# A minibinder against TsaE, mutation by mutation

Our target was the tRNA threonylcarbamoyladenosine biosynthesis protein TsaE, from a Bacteroidota bacterium.

Target sequence: MSHTLQYNGLAELEVVADKILAFAPGQRIFAIYGEMGAGKTTLIKSLCAALGIKSNVSSPTFSVINEYVVDHAPNPQIGNDSKFVYHIDFYRIEEQREVFDMGYEDYFFGSSYCFIEWPEIIESLLPEKYVELRINKSDNSPTFREITLNLH

Starting binder: GMTKDAKEYVALQKKLIPLVKELMALLKEIGEDTPKKREKYTSQIEQYEYSIEKYESGKGDLKKAKARKKRKKKKVKEVEAAIAKAKAEREAQQ

In silico complex, binder last:
Amino acid sequence: MSHTLQYNGLAELEVVADKILAFAPGQRIFAIYGEMGAGKTTLIKSLCAALGIKSNVSSPTFSVINEYVVDHAPNPQIGNDSKFVYHIDFYRIEEQREVFDMGYEDYFFGSSYCFIEWPEIIESLLPEKYVELRINKSDNSPTFREITLNLH
Amino acid sequence: GMTKDAKEYVALQKKLIPLVKELMALLKEIGEDTPKKREKYTSQIEQYEYSIEKYESGKGDLKKAKARKKRKKKKVKEVEAAIAKAKAEREAQQ
């Protein structure tokens, strides 16, 4: 199943984040594709905020994974019964063995939301059911983004 | 030194390796293998082999073994069902 969303600037992103989560209410694993500077981390911040994360959300620095505690689910239509949300960034991973070492199966096959940046090296490890999210820039405006969602 | 849960987790992965290999062979016979599926199953086997070695060398995470065992029990059933489905498809193609 495929769906396309558009937003222009940060003000529209909050609404889009809610729509993304509502589009795939039973899904927890989001593989997020986009070029450097496409706005993947900014989108993940908005997704985390929609899930009730109030702490600062940023890309992991030297670690591959950040864990965030859900304070309270602000949107009852989304349905989040997990205590944690994970932000995983595979940009610096060079070998699949490093993914095995982190214990990826505990995250990919657990019950918590996982937002994955740079998923190319782990595509063969993704569960059968996951959300493929692609962010594309446009020639129309430097702040315009188009998001394509594919449910697997 | 492994706990009972860790021993069972290792045993399940040792069982899964030949089952996944059998499934890969069946899918190839019935024309349903793809490069993406082959890469997926190959990666699963590599993860099982890595995990077995890590636990048998005393470096496996004993605290996570119970949950990991539960997920692998489910995976065994899924692979066994996929094998049965592939065998039925092979019979239908004859």

Every structure and binding effect described here was computed, not measured.

## Near the target's Asp106 and Phe109

It seemed from the predictions that our first mutant, Tyr9→His + Arg71→Phe, left affinity for the target higher. On the binder's third helix, Arg71 had formed a salt bridge with the target's Asp106 and rested against Phe109. Phe71 gave up the bridge and lay against both Phe109 and Gly110, a surface that plausibly suits a flat, nonpolar ring. On the first helix, Tyr9 had hydrogen-bonded to the target's Glu105, whereas His9 only grazed it. We could not divide the credit, and both mutations were carried forward.

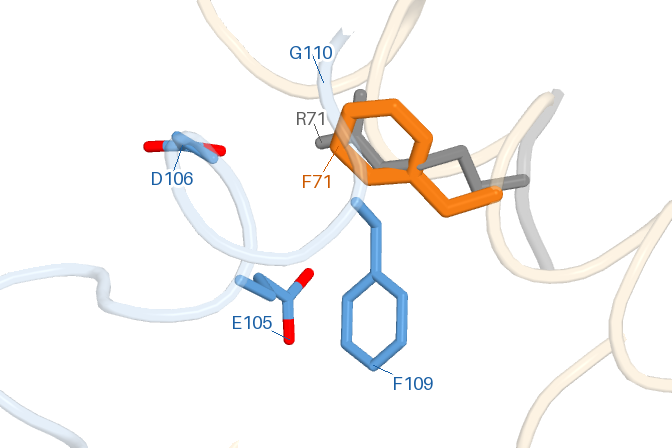
Arg71→Phe beside the target's Glu105, Asp106, Phe109 and Gly110, with the old side chain gray, the new one orange and target residues blue. Each close-up shows one of several predicted models, with close polar atoms joined by dashes; the text goes by what most predictions agree on, which may be fewer bonds.

Next came the binder carrying Lys64→Asn, which was predicted to bind far less well than the best design so far. Both side chains at this third-helix position touched the target's Asp106, so that contact did not explain the loss. The binder did shift, however, and perhaps a long, positive side chain had helped to position it beside that acidic residue.

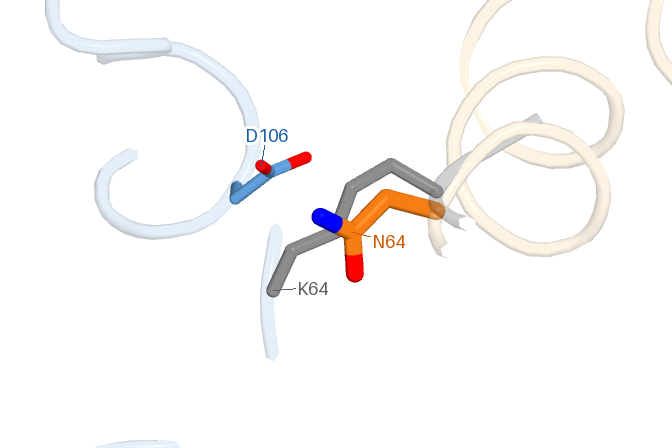
Lys64→Asn with the target's Asp106.

## The second helix and the target's Ser124

With Glu39→Arg + Tyr50→Asn present, the binder's modelled hold loosened greatly. Both positions lay on its second helix. Glu39 had touched the target's Ser124, but Arg39 found no lasting partner. Tyr50 had leaned on the target's Phe100 and hydrogen-bonded to Asp101, while Asn50 bonded to Glu95 in a different binding arrangement. Losing the ring may have removed an anchor, though either mutation could have contributed.

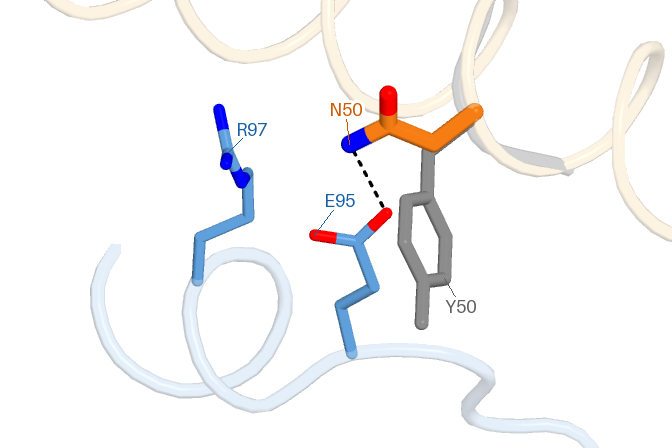
Tyr50→Asn with the target's Glu95 and Arg97, the old binder laid onto the new pose.

Engineered into the best design so far, Ser43→Asp + Lys72→Arg loosened predicted binding. Asp43, on the second helix, retained the serine's hydrogen bonds to the target's Gln96 and Ser124. Arg72, on the third, retained the salt bridge to Glu105. The contacts therefore offered no clear explanation.

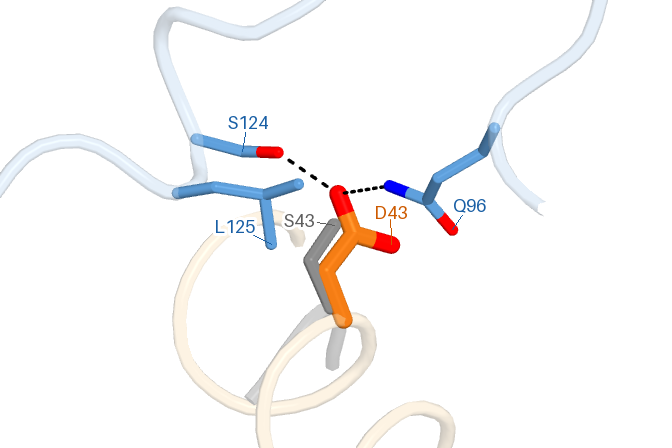
Ser43→Asp with the target's Gln96, Ser124 and Leu125.

In the next mutant, Ser43→Thr + Phe71→Trp lowered computed binding. Thr43 pressed against the target's Ser124 and Leu125 but lost the serine's hydrogen bonds. The larger Trp71 extended its reach to the target's Glu105 and Asp106 and bonded to the backbone of Phe109, while the binder's Arg68 stopped packing against Glu105. Whatever the bigger ring offered, the pair did not benefit overall.

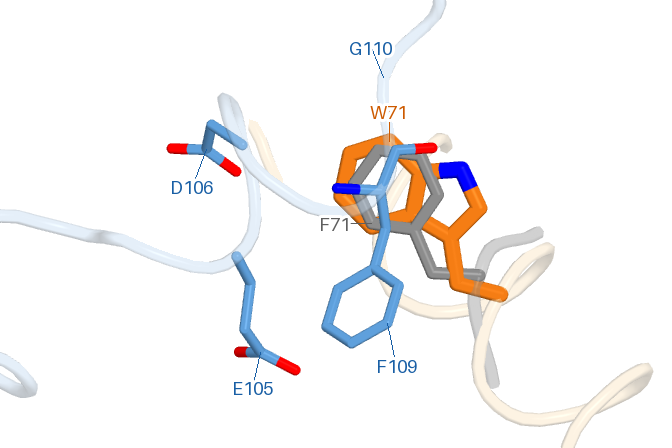
Phe71→Trp with the target's Glu105, Asp106, Phe109 and Gly110.

Glu39→Lys + Gln44→His appeared to leave predicted affinity higher. Lys39 only brushed the target's Ser124, which the glutamate had rested against. Further along the second helix, Gln44 had lacked a steady partner, but His44 hydrogen-bonded to the backbone of Ser124. That bond may have helped, as may the added positive charge facing an acidic surface. Both mutations joined the best design so far.

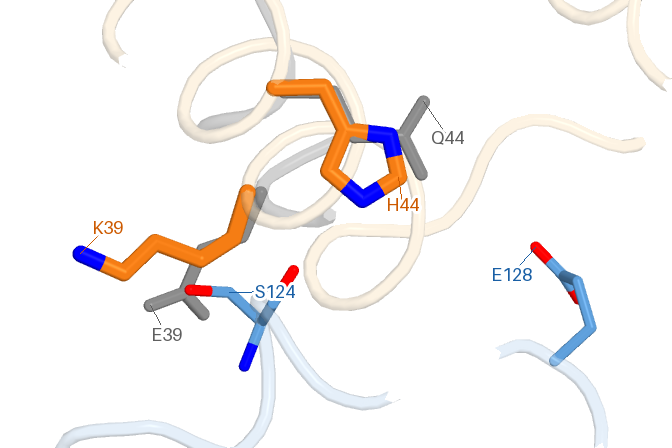
Glu39→Lys + Gln44→His with the target's Ser124 and Glu128.

## Around the target's Tyr104 and Glu105

We then came to the binder carrying His9→Lys + Gln47→Asn, which fell far short of the best design so far in predicted binding. His9 had scarcely met the target's Glu105, while Gln47, on the second helix, had nestled against Phe100 and Tyr104. The shorter asparagine might not have reached those rings, but no reliable bound structure emerged to test that idea.

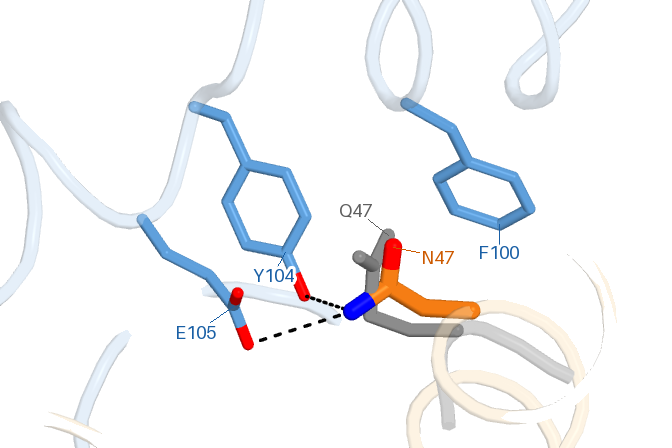
Gln47→Asn with the target's Phe100, Tyr104 and Glu105.

Once Gln47→Thr + Lys72→Glu was present, the computed hold weakened sharply. Again the binder could not be placed with confidence. Threonine shortened the side chain that had met the target's aromatic rings, and Glu72 put a negative charge where lysine had paired with the target's Glu105. Either was a plausible cause.

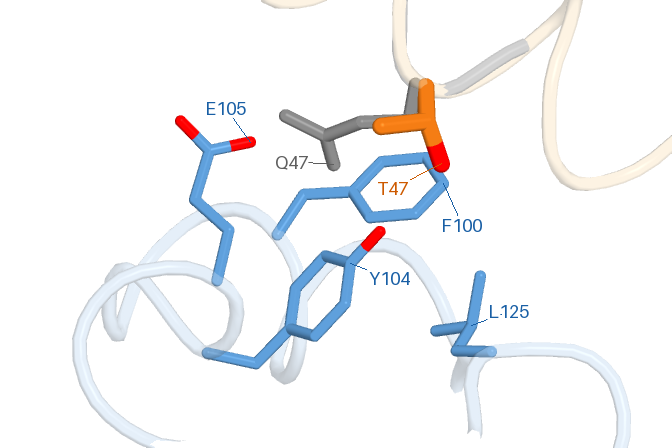
Gln47→Thr with the target's Phe100, Tyr104, Glu105 and Leu125, the mutant laid onto the earlier design's pose.

Built into the best design so far, Ser43→Gln + Arg68→Tyr greatly loosened modelled binding. The bound arrangement was uncertain here too. Arg68, on the third helix, had formed salt bridges with the target's Glu105 and Asp106, which a neutral tyrosine could not reproduce. Glutamine also brought extra bulk to the place where Ser43 had bonded to the target's Gln96 and Ser124.

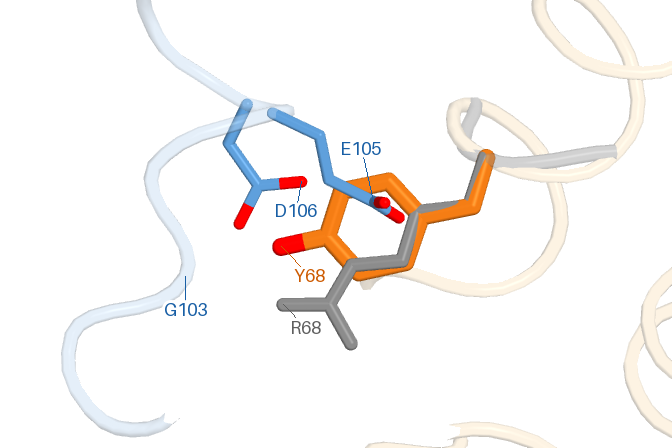
Arg68→Tyr with the target's Gly103, Glu105 and Asp106, the mutant laid onto the earlier design's pose.

## The surface around the target's Phe100

Here Gln47→Leu, on its own, lowered predicted binding steeply. Instead of meeting the target's Phe100 and Tyr104, the leucine settled against Leu125. The binder gained a salt bridge from Lys54 to the target's Asp101, but its Glu46 left Phe100 and its Phe71 left Gly110. A greasier side chain was apparently not enough, perhaps because the branched leucine fitted poorly against the rings.

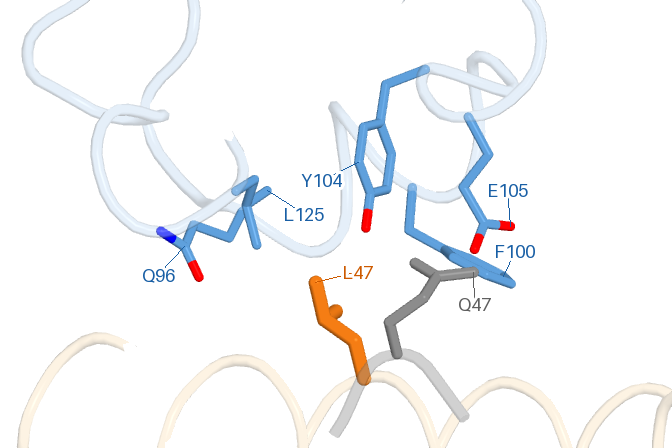
Gln47→Leu with the target's Gln96, Phe100, Tyr104, Glu105 and Leu125.

Glu46→Lys seemed to leave computed affinity about where it was. Both side chains at this second-helix position lay against the target's Phe100, although the binder's His44 lost its bond to Ser124. Tolerance of a charge reversal suggested that the contact relied on the side chain's hydrocarbon stem. We kept Glu46.

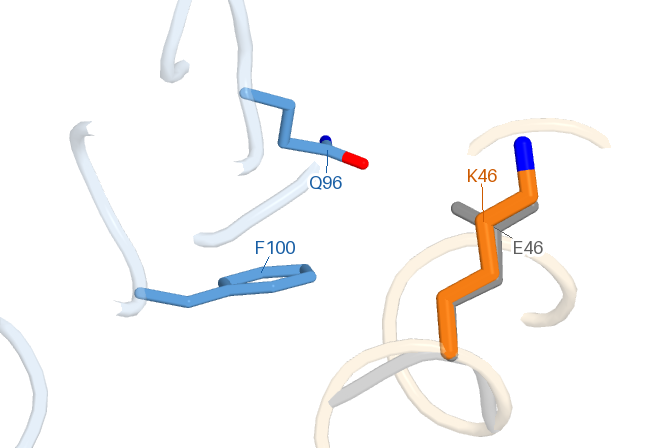
Glu46→Lys with the target's Gln96 and Phe100.

The binder carrying Gln47→Tyr was predicted to outperform the best design so far. Like the glutamine, Tyr47 met the target's Phe100 and Tyr104, and it also lay against Glu105 and hydrogen-bonded to it. Tyrosine probably suited this mixed surface by offering a ring to the aromatic residues and a hydroxyl to the acidic one. The gain belonged to this single mutation, which was carried forward.

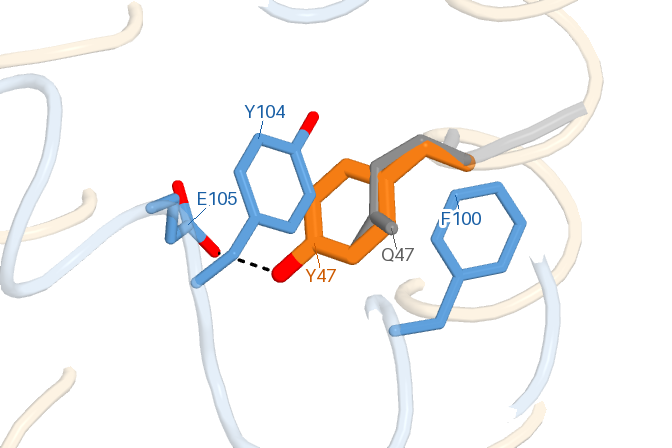
Gln47→Tyr with the target's Phe100, Tyr104 and Glu105.

With Ser43→Asn + Tyr47→Leu in place, the predicted hold slackened greatly. Asn43 touched the target's Gln96 without the serine's hydrogen bonds. Leu47 abandoned the tyrosine's partners for the target's Gln96, Arg97 and Leu125, echoing the earlier leucine. The binder shifted, and its Lys40 lost a salt bridge to the target's Glu128.

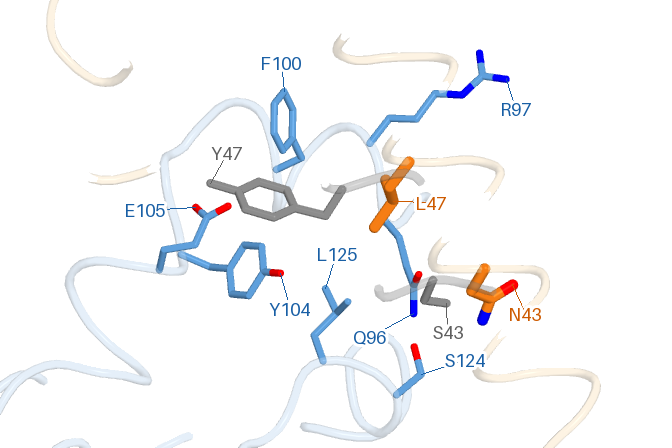
Ser43→Asn + Tyr47→Leu with the target's Gln96, Arg97, Phe100, Tyr104, Glu105, Ser124 and Leu125.

Introduced into the best design so far, Tyr50→Val + Lys72→Gln loosened computed binding by a wide margin. Val50 still touched the target's Arg97 and Phe100, but had no hydroxyl for Asp101, which paired with the binder's Lys54 instead. Gln72 reduced the salt bridge with the target's Glu105 to a neutral hydrogen bond. Each mutation thus gave up a polar feature that may have mattered.

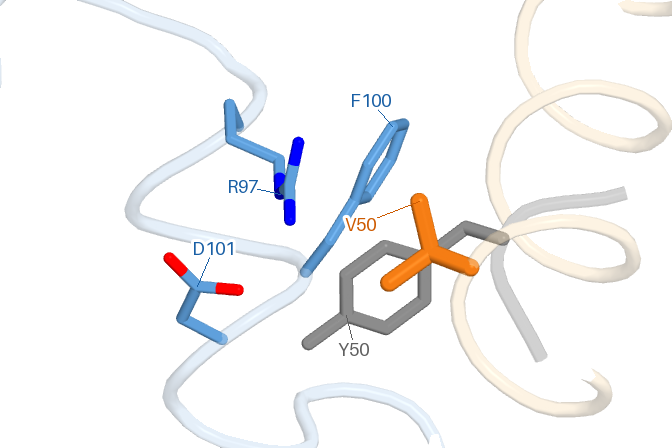
Tyr50→Val with the target's Arg97, Phe100 and Asp101.

In the following mutant, Glu46→Asp + Lys72→His lowered modelled binding sharply. Asp46 stayed against the target's Phe100, whereas His72, shorter than lysine and usually uncharged, lost hold of Glu105. The binder's Tyr50 and Phe71 also slipped from the target's Arg97 and Gly110, respectively. The missing salt bridge was a natural suspect, though the shorter stem at position 46 could have contributed.

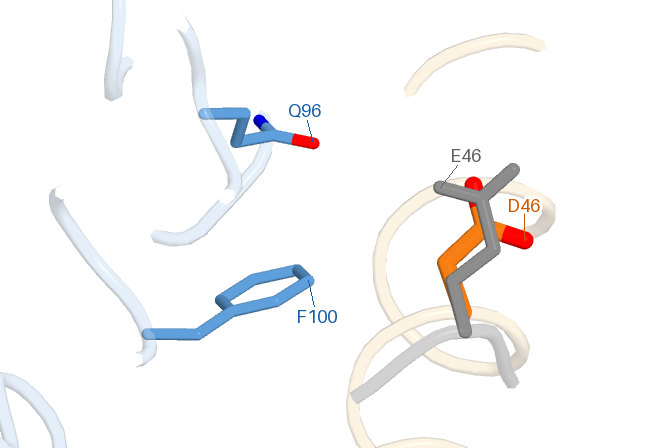
Glu46→Asp with the target's Gln96 and Phe100.

## Along the binder's third helix

Lys64→Phe + Arg68→Gln appeared to leave predicted affinity far lower. Lys64 had rested on the target's Asp106, and Arg68 had bridged to both Glu105 and Asp106. No dependable bound structure was obtained, but stripping positive charge from beside these acidic residues was a reasonable explanation.

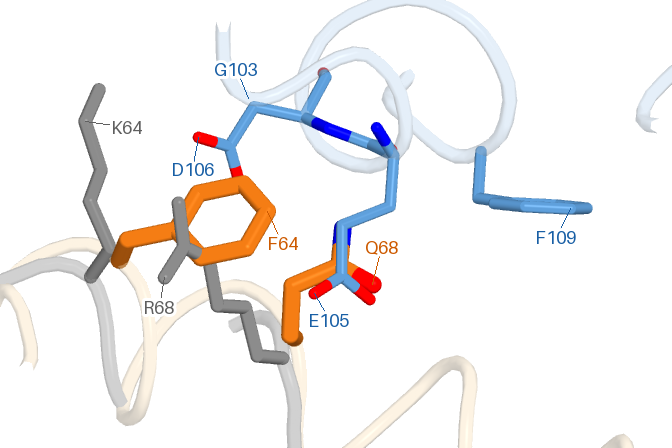
Lys64→Phe + Arg68→Gln with the target's Gly103, Glu105, Asp106 and Phe109, the mutant laid onto the earlier design's pose.

The binder carrying Phe71→Arg + Lys85→Glu greatly underperformed the best design so far in computed binding. Arg71 regained its salt bridge to the target's Asp106 and touched Gly103, but left Phe109 and Gly110. The binder shifted, losing hydrogen bonds to the target's Ser124 and the bridge to Glu128. Position 85 had no steady contact in either form, so the lost ring seemed the likelier cause, though the charge reversal could have acted indirectly.

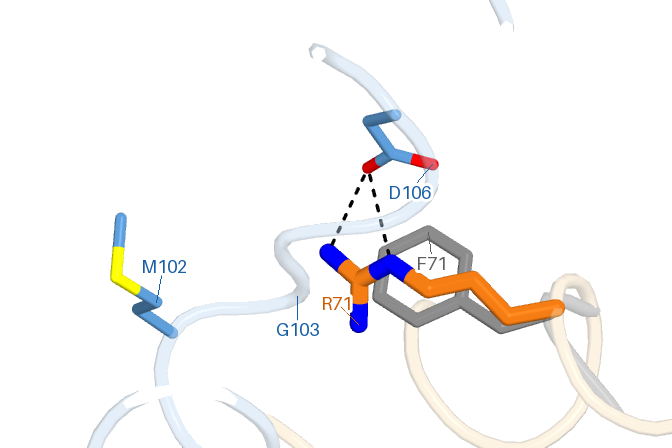
Phe71→Arg with the target's Met102, Gly103 and Asp106, the old binder laid onto the new pose.

## The interface as a whole

The best design overall carried Tyr9→His + Glu39→Lys + Gln44→His + Gln47→Tyr + Arg71→Phe. It was predicted to bind far better than the starting binder, with a confidently modelled interface.

Final binder: GMTKDAKEHVALQKKLIPLVKELMALLKEIGEDTPKKRKKYTSHIEYYEYSIEKYESGKGDLKKAKARKKFKKKKVKEVEAAIAKAKAEREAQQ

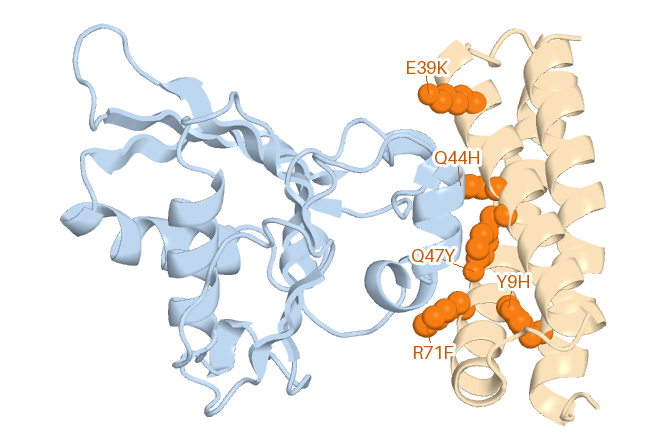
The whole final complex, with the target pale blue, the binder pale orange and side chains that differ from the start as orange spheres.

So what did this target want? The predictions favored aromatic side chains on its exposed hydrophobic patches. The clearest case was the binder's Tyr47, against the target's Phe100 and Tyr104 and bonded to Glu105. The binder's Tyr50 similarly combined packing with a bond to Asp101, and its Phe71 covered Phe109 and Gly110.

Around those rings, the predictions favored long, positive side chains: the binder's Lys64, Arg68 and Lys72 facing the target's Glu105 and Asp106, and its Lys40 and Lys75 pairing with Glu128. Near the target's Ser124, the favored design had a small hydrogen-bonding serine at binder position 43 and histidine at 44. Position 46 accepted either glutamate or lysine.

The clearest things to avoid were leucine at binder position 47 and asparagine at 64, each predicted to be very costly alone. The predictions also disfavored shortening 47 or replacing Ser43, Tyr50, Arg68, Phe71 or Lys72, although that evidence came only from paired mutations.